User: What chemical problem does this site on the ferric-chelate reductase of Colletotrichum higginsianum pose for a nanobody?

Target: MGHTFGRAYINHVTGTVQISVKLSRPLRFEAGQYLLLWIPRVRLFECHPFVVTSWADAEQSIADLFIKPRRGFTSSLIRYSHENVVPRLALFSGPHGVSVPVWDYEAVLMVATDNGISAQAPYLKKLVYGYNHCRGRTRQIHLVWQVTNLGIVHAAESILNPILNDDTLDDGYVHKRVPS

Starting nanobody: QVQLVESGGGSVQAGGSLRLSCAASGNIRGTNYMGWFRQGPGKEREGVASIHRYLDYPYYTDSVKGRFTISQDNAKNTIYLQMNSLKPEDTAMYFCAGLPLGRGDKLNPENYDYWGRGTQVTVSS

Predicted complex (target, then binder):
């Protein structure tokens, strides 16, 4: 019912796992939504939820995911990223989850710790997109990002820097705080 | 870092064909998407075609579907754009771009990190 076939390409970069899932049909994801993903080659009997870290004002045929490896399924993903990886059979369901309508507010405070920044990125992208297209009420975004490891900063820069480069909010204003 | 070098641009009459090439060098394993973008005189840069290099999945803007084909040769780290049935409105500077981390619309130039210098395509009527 909610599961369909896909192909998953798995890559490991700088302590972060990236998964590109080719969807059997295009889907629209709202900021904050996730997929349930099953990759039998990695773990035969496990499904796992992953926040879709990209956002676009369009349907997407490939969902891109950023994941911090942990014990179990997600750490197993590193092993398969080293095999000159061909795409793997996957099953998925989604989109799932509720998107919080942060664009209804003039000022938004975002707080993230370490890899939690990946869940904030879709919201940030949508807020910047909305402002640039005269949609939504948000005019200021404050981002507080607590980092326990500088390696996490390097891993996440590829997600954040393009969004920050596109910032055309009033006076180009997005605050970032990285307490050491 | 990734360096992108385009070639194959030139002048052609309407109805003609051209094939663009973009050779990538440097640390390209982490570059999941590559694409072709164009900028006509006085216009904003727009997406033409892009491809997920490992899933081998293409995207096309509507105005080029059926006429343009994006392809790749992984042994040479090169993508191509075969442009057939060219029209004067296809006249533009064509840029190759790379996106290491998949995000958002794959035909939106704002989502791409690495850029070549471009190659001119001129289609005369």
């Amino acid at each position: 019912m909610g599961h369909t076939f896909g192909r998953a390409y798995i890559n490991h970069v700088t302590g972060t796992v990236q998964i590109s899932v080719k969807l059997s049909r295009p889907l629209r994801f709202e900021a904050g939504q996730y997929l349930l993903l099953w990759i039998p080659r990695v773990r035969l009997f496990e499904c796992h939820p992953f926040v879709v870290t990209s956002w676009a004002d369009a349907e997407q045929s490939i969902a891109d995911l950023f994941i911090k490896p942990r014990r179990g399924f997600t750490s197993s993903l590193i092993r398969y990223s080293h095999e000159n990886v061909v795409p793997r059979l996957a099953l998925f369901s989604g989109p799932h989850g509720v998107s919080v309508p942060v664009w209804d507010y003039e000022a938004v405070l975002m707080v993230a710790t370490d890899n939690g920044i990946s869940a904030q990125a879709p919201y940030l992208k949508k807020l910047v997109y909305g402002y640039n297209h005269c949609r939504g009420r948000t005019r200021q975004i404050h981002l507080v990002w607590q980092v326990t490891n500088l390696g996490i900063v390097h891993a996440a820069e590829s997600i954040l820097n393009p969004i920050l480069n596109d910032d055309t909010l009033d006076d180009g204003y997005v605050h970032k705080r990285v307490p050491s | 870092q990734v360096q992108l070098v385009e070639s194959g641009g030139g002048s052609v009459q309407a109805g003609g064909s051209l094939r663009l090439s973009c050779a990538a060098s440097g640390n390209i394993r982490g570059t999941n998407y590559m694409g072709w973008f164009r900028q006509g005189p006085g216009k904003e840069r727009e997406g033409v075609a892009s491809i997920h290099r490992y899933l081998d999945y293409p995207y096309y803007t509507d105005s080029v579907k059926g006429r343009f084909t994006i392809s790749q040769d992984n042994a040479k780290n090169t993508i191509y754009l075969q442009m057939n049935s060219l029209k004067p409105e296809d006249t533009a500077m064509y840029f190759c771009a790379g996106l290491p981390l998949g995000r958002g619309d794959k035909l939106n130039p704002e989502n791409y990190d690495y850029w070549g210098r471009g190659t001119q395509v001129t289609v005369s009527s």

Advisor: The site mixes greasy and charged groups. Target strands expose Tyr9, Ile62 and Phe66 among Lys22 and Asp64, while Lys125 and Asp166 lie toward a helical flank. A binder must cover the nonpolar surface without stranding those charges. Every structure and outcome here is computed, not measured. Numbering is sequential along each chain, not by an antibody scheme, and the reference is the best design so far, initially the starting nanobody.

User: Is the nanobody mutant Tyr33→Thr/Arg103→Met beneficial, detrimental or neutral?

Advisor: Strongly detrimental, by prediction. In the reference, Tyr33 in CDR1 lies against target Asp64 and hydrogen-bonds to it. Arg103 in CDR3 bonds to the backbone of target Ser158 and rests on Pro162. Threonine is probably too short, and methionine cannot donate that bond. The mutant has no reliable pose, so neither mutation can be singled out.

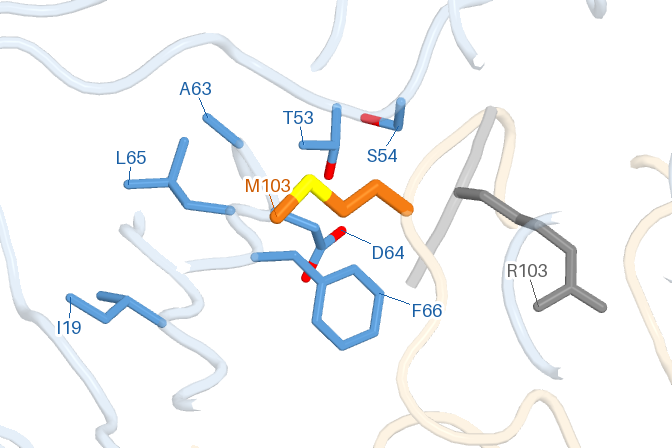
Arg103→Met laid onto the reference pose near target Thr53, Asp64 and Phe66, with the old side chain gray, the new one orange and target residues blue. Here and below, any dashes link polar atoms that lie close in one sampled model; a bond that most other predictions lack is treated as absent in the text.

User: What is the expected outcome of Arg29→Val/Leu55→Glu/Lys106→Glu?

Advisor: Binding is likely much impaired, and no dependable pose emerges. Arg29 in CDR1 only grazes the target, but Leu55 in CDR2 nestles among target Tyr9, Ile62 and Pro87, where a buried carboxylate could be costly. Glu106 in CDR3 would also turn a salt bridge with target Asp64 into repulsion.

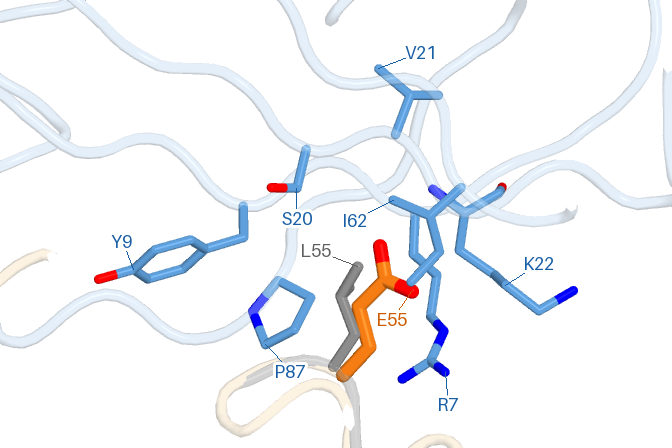
Leu55→Glu laid onto the reference pose among target Arg7, Tyr9, Lys22, Ile62 and Pro87.

User: Would Tyr54→Val tighten or loosen the grip?

Advisor: Loosen it, the prediction says. Tyr54 in CDR2 rests on target Tyr9, whereas the mutant docks differently, with Val54 against target Leu164. The ring contact may help hold the starting pose, though the shift prevents a simple local comparison.

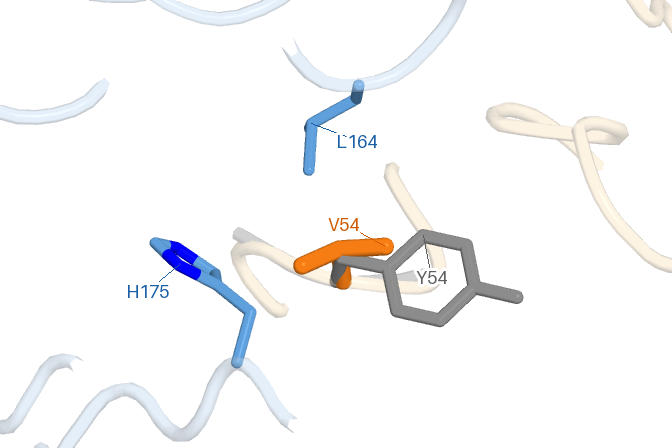
Tyr54→Val near target Leu164 and His175, with the old binder laid onto the new pose.

User: Would Tyr33→Asp/Tyr59→Phe/Gly102→Ser outcompete the reference?

Advisor: No, it is predicted to lose badly, with no settled pose. Tyr59 in CDR2 and Gly102 in CDR3 make only glancing contacts. Asp33 is the likeliest suspect, since it replaces a hydrogen-bond donor to target Asp64 with a like charge.

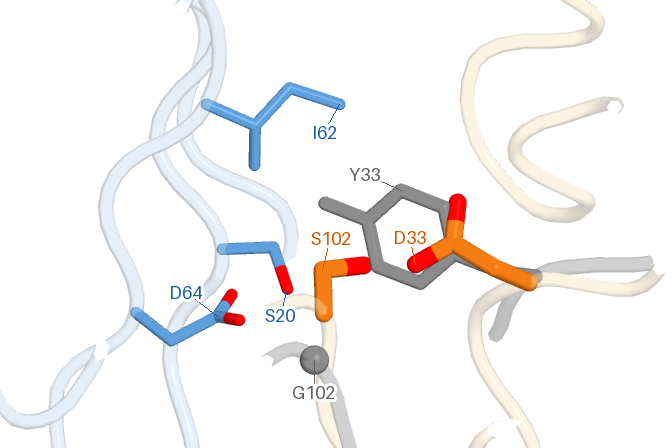
Gly102→Ser and Tyr33→Asp with target Ser20, Ile62 and Asp64.

User: Does Tyr54→Gly/Leu101→Phe/Asp113→Tyr improve binding, or is it a liability?

Advisor: It improves predicted binding and becomes the reference. In CDR3, Leu101 meets target Gln18, Phe66 and Ser158; Phe101 keeps Gln18 and Phe66 and extends over Asp64 and Leu65. Its broad ring may cover the strands better. Gly54 gives up most contact with target Tyr9, and Tyr113 in CDR3 just brushes the helix. Binder Arg103 exchanges its bond to target Ser158 for a salt bridge with Asp166, coming close to Lys125. The credit cannot be divided among the three.

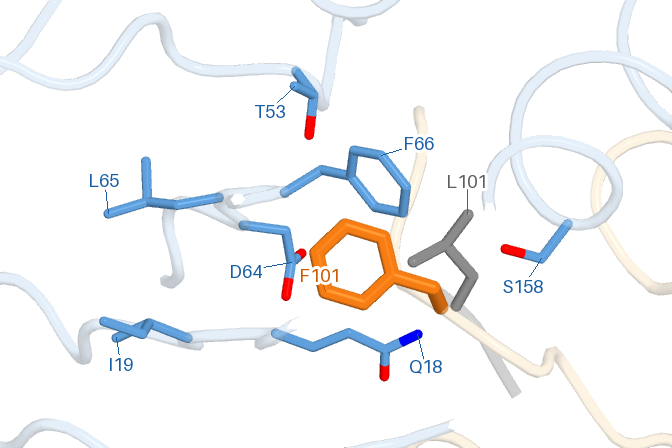
Leu101→Phe beside target Gln18, Asp64, Leu65, Phe66 and Ser158.

User: Which label fits His52→Ala: beneficial, detrimental or neutral?

Advisor: Severely detrimental in the model, which finds no trustworthy pose. His52 in CDR2 sits against target Tyr9, Ser20 and Ile62 and hydrogen-bonds to Ser20. Alanine supplies neither the ring nor the bond. As this mutation stands alone, it directly implicates His52 as an anchor.

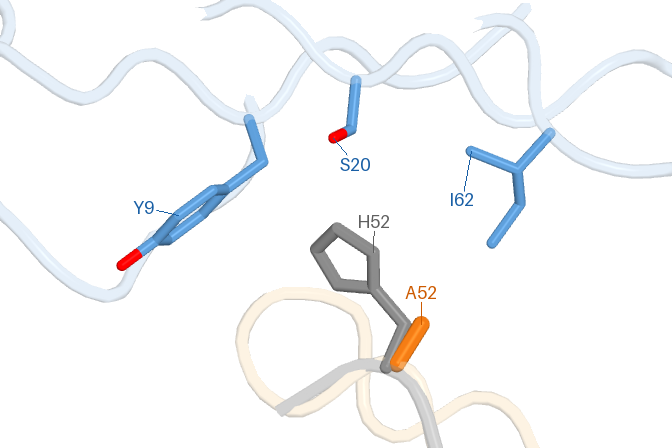
His52→Ala laid onto the reference pose beside target Tyr9, Ser20 and Ile62.

User: How should Tyr33→Lys/Gly104→Phe compare with the reference?

Advisor: Its binding is likely greatly impaired, and its placement is uncertain. Lysine might pair with target Asp64, but it lacks the flat face of Tyr33. Gly104 in CDR3 makes a backbone-to-backbone hydrogen bond with target Trp55, a close approach that phenylalanine could obstruct.

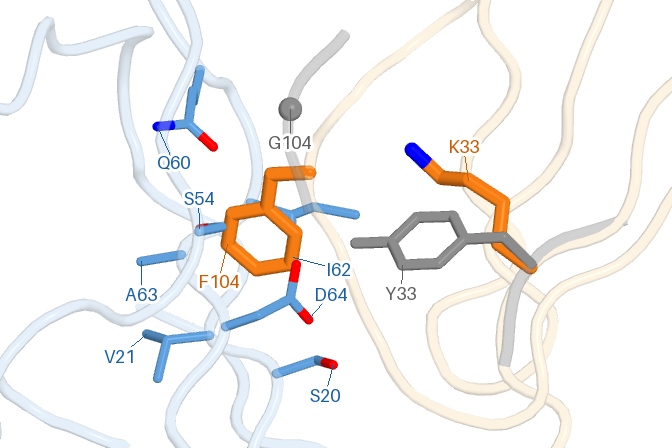
Gly104→Phe and Tyr33→Lys laid onto the reference pose near target Ser54, Gln60, Ile62 and Asp64.

User: Does His52→Phe/Tyr57→Leu/Phe101→Gln make the grip tighter or looser?

Advisor: Far looser, as modelled, with no credible docking. Phe52 keeps a ring but cannot bond to target Ser20. Tyr57 in CDR2 lies along target Lys22 and Ile62 and bonds to Ser61, which leucine's side chain cannot do. Gln101 removes the aromatic surface next to target Phe66. Any of these could contribute.

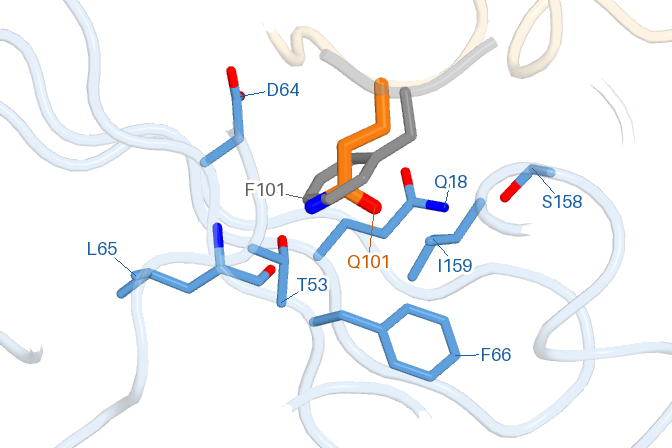
Phe101→Gln laid onto the reference pose near target Gln18, Asp64, Leu65 and Phe66.

User: Could Arg29→Leu/Gly54→Arg/Arg103→Pro beat the reference?

Advisor: Plausibly not; they look evenly matched in prediction, so the reference stays. Leu29 drops the hydrogen bonds that Arg29 now makes to target Asn11, His12 and Ser81, while Arg54 gains one to Tyr9. Pro103 gives up the salt bridge with target Asp166 but ends the repulsion from Lys125. Binder Tyr113 gains a bond to target Asn161, and binder Asn32 loses its bond to Gln18. Gains and losses may cancel.

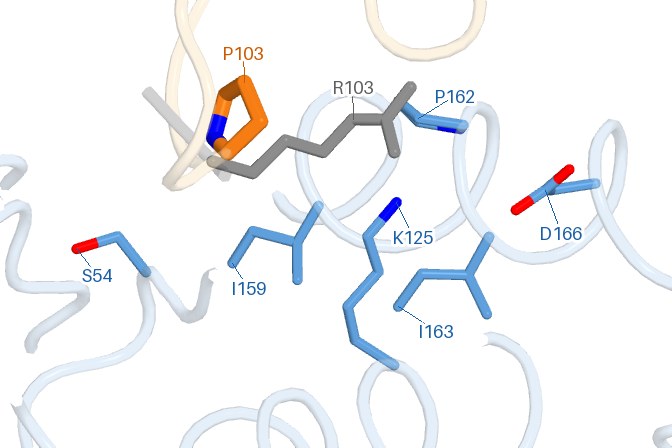
Arg103→Pro with target Ser54, Lys125, Pro162 and Asp166.

User: Is Gly54→Pro/Leu55→Phe/Tyr57→His an improvement or a liability?

Advisor: A predicted liability. Pro54 meets target Tyr9, and Phe55 keeps leucine's partners while adding Ala8. However, His57 loses the bond to target Ser61, binder His52 slips off Tyr9 and Ser20, and binder Asn32 loses its bond to Gln18. A stiffer, bulkier CDR2 may unseat neighboring anchors.

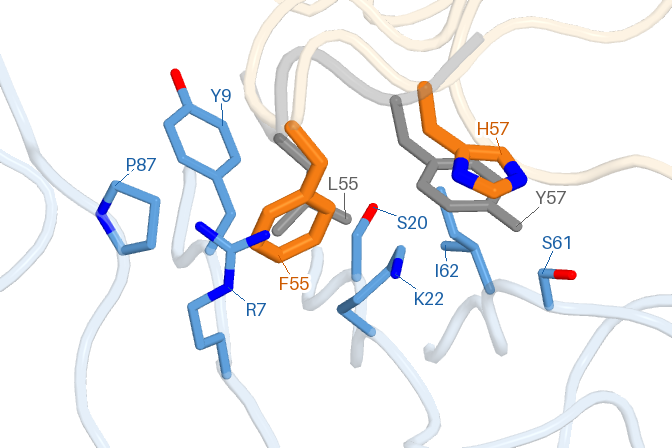
Leu55→Phe and Tyr57→His near target Arg7, Tyr9, Lys22, Ser61 and Ile62.

User: How would you label Tyr33→Gln/Gly104→Asn/Asn111→Tyr?

Advisor: Detrimental, according to the prediction. Gln33 makes no lasting contact, abandoning target Asp64. Asn104 trades the backbone bond with target Trp55 for bonds to Gln60 and the Ile62 backbone. In CDR3, Tyr111 rests on target Tyr129, replacing the bond from Asn111 to Lys125. Binder Asn32 and Tyr57 also lose hydrogen bonds, and the new contacts apparently fail to compensate.

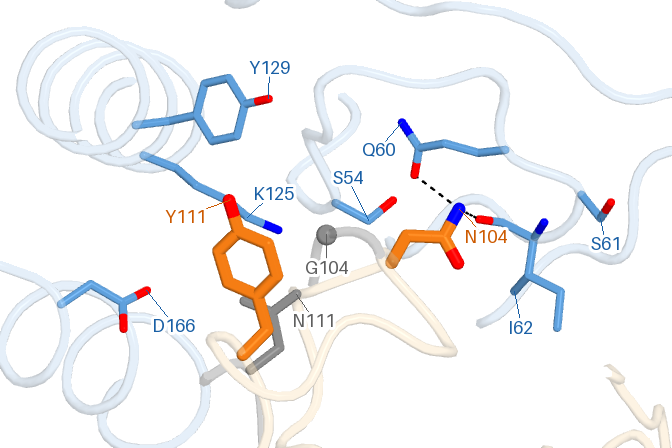
Gly104→Asn and Asn111→Tyr with target Gln60, Ile62, Lys125 and Tyr129.

User: What binding outcome do you expect from Asn32→Phe/Leu55→Ile/Tyr57→His?

Advisor: Likely heavily impaired relative to the reference. Phe32 in CDR1 covers target Tyr9, Asn11 and Gln18 but forfeits asparagine's bond to Gln18. Ile55, branched nearer the backbone, no longer reaches target Arg7 or Pro87. His57 lacks the bond to target Ser61, and binder Gly104 loses its bond to Trp55. Added nonpolar contact seems a poor substitute for these specific fits.

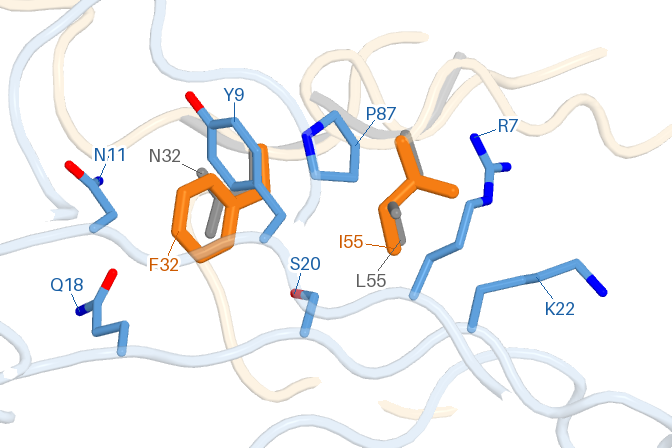
Leu55→Ile and Asn32→Phe near target Arg7, Tyr9, Asn11, Gln18 and Pro87.

User: Would Tyr33→Thr/Tyr113→Arg strengthen or weaken the hold?

Advisor: Weaken it sharply, by prediction, leaving no convincing pose. Tyr113 only skims target Pro162 and Asn165, whereas Tyr33 bonds to Asp64. Every mutant replacing Tyr33 has fared worse, which casts suspicion on Thr33, though that position never changes alone.

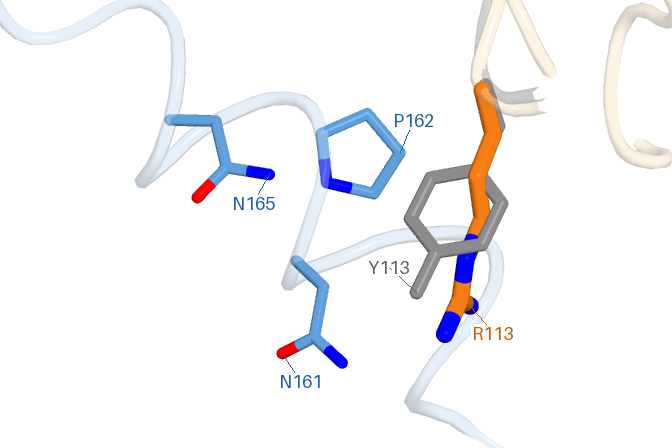
Tyr113→Arg laid onto the reference pose beside target Asn161, Pro162 and Asn165.

User: Would Arg103→Pro by itself outcompete the reference?

Advisor: Yes, it is predicted to, and it becomes the reference. Arg103 contacts target Pro162 and pairs with Asp166, but sits near the like charge of Lys125. Pro103 only lightly meets target Ser54, Trp55 and Ser158, while binder Tyr113 settles against Asn161. Relieving repulsion or stiffening CDR3 may outweigh the lost salt bridge. The earlier tie suggests that Leu29, Arg54 or both offset this gain.

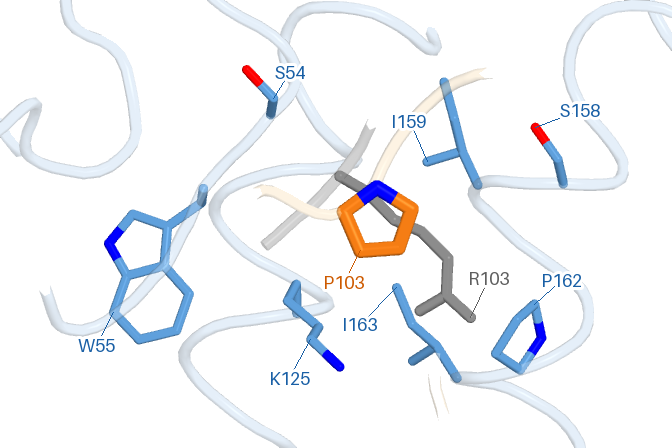
Arg103→Pro with target Ser54, Trp55, Lys125, Ser158 and Pro162.

User: Does Gly54→Tyr/Tyr112→Trp/Tyr113→Asp help binding or hinder it?

Advisor: It hinders modelled binding. Tyr54 regains contact with target Tyr9, but Asp113 loses the contact and hydrogen bond that Tyr113 makes with Asn161. Position 112 in CDR3 has no persistent contact with either ring. Binder Arg29 and Asn32 also lose bonds to target Asn11 and Gln18, so bulk at 54 may be displacing CDR1.

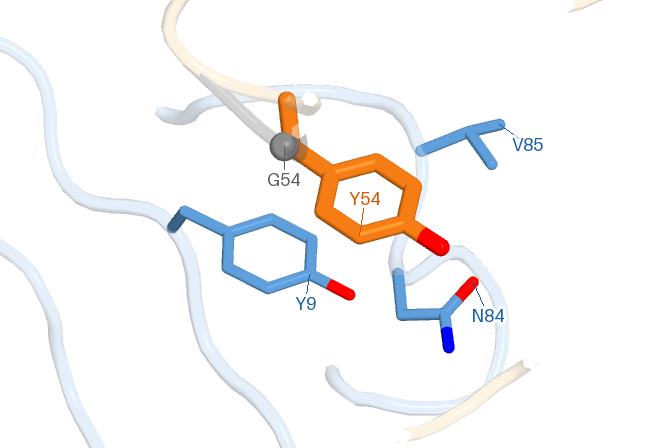
Gly54→Tyr near target Tyr9, Asn84 and Val85.

User: Beneficial, detrimental or neutral: Tyr59→Asn/Gly102→Arg/Tyr113→Val?

Advisor: Highly detrimental, as computed, and the complex has no well-defined pose. Asn59 removes a ring that now leans on target Ile62, and the valine side chain at 113 cannot bond to Asn161. Gly102 passes close to target Ser54, Asp64 and Ser158, where arginine may not fit.

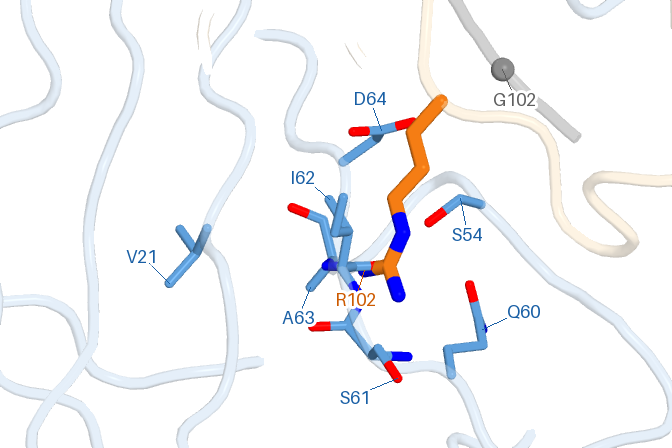
Gly102→Arg laid onto the reference pose near target Ser54, Gln60, Ile62 and Asp64.

User: What is expected of Tyr57→Asp/Lys106→Arg?

Advisor: Binding is likely improved, so this becomes the reference. Asp57 stays against target Lys22 and Ile62, exchanging the bond to Ser61 for a salt bridge with Lys22. Arg106 leaves target Asp64 and bonds to Ser61, though it approaches the positive Lys22. The two may cooperate, with aspartate tempering that repulsion, but neither appears alone. Binder Phe101 also reaches target Thr53, and the Pro103 backbone bonds to Lys125, while binder Tyr59 and Gly104 lose their links to Ile62 and Trp55.

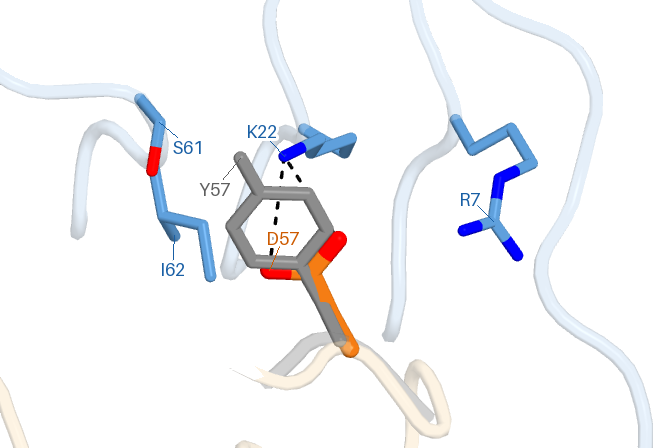
Tyr57→Asp beside target Arg7, Lys22, Ser61 and Ile62.

User: Which design comes out best overall?

Advisor: The one carrying Tyr54→Gly/Tyr57→Asp/Leu101→Phe/Arg103→Pro/Lys106→Arg/Asp113→Tyr. It is predicted to bind far better than the start, with a confidently modelled interface.

Final nanobody: QVQLVESGGGSVQAGGSLRLSCAASGNIRGTNYMGWFRQGPGKEREGVASIHRGLDDPYYTDSVKGRFTISQDNAKNTIYLQMNSLKPEDTAMYFCAGLPFGPGDRLNPENYYYWGRGTQVTVSS

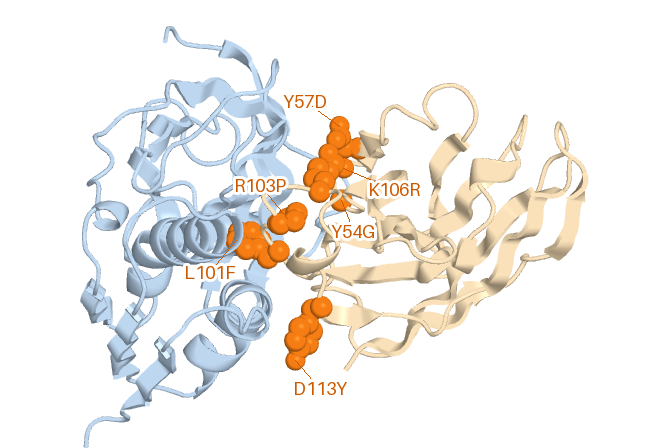
The whole final complex, with the target pale blue, the binder pale orange and side chains that differ from the start as orange spheres.

User: So what does this target want from a binder?

Advisor: The predictions favor a snug cover over the strands, secured by well-placed hydrogen bonds. At binder position 52 they favor histidine, a ring that can also bond to target Ser20. Around it, they favor Tyr33 against target Asp64, Leu55 between Tyr9, Ile62 and Pro87, and aromatic Phe101 near Phe66. Binder Asn32 and Asn111 supply polar partners for target Gln18 and Lys125.

At the edges, they favor acidic Asp57 facing target Lys22 together with Arg106 at Ser61, uncharged Pro103 near Lys125, and Tyr113 against Asn161. Glycine at binder position 54 works in combination, though valine alone is unfavorable there.

They disfavor replacing Tyr33 or His52, putting charge at 55, enlarging Gly102 or Gly104, and trading polar anchors for bulk. Only the His52 and Pro103 preferences and the Val54 penalty rest on single mutations; the rest are inferred from combined changes and modelled contacts.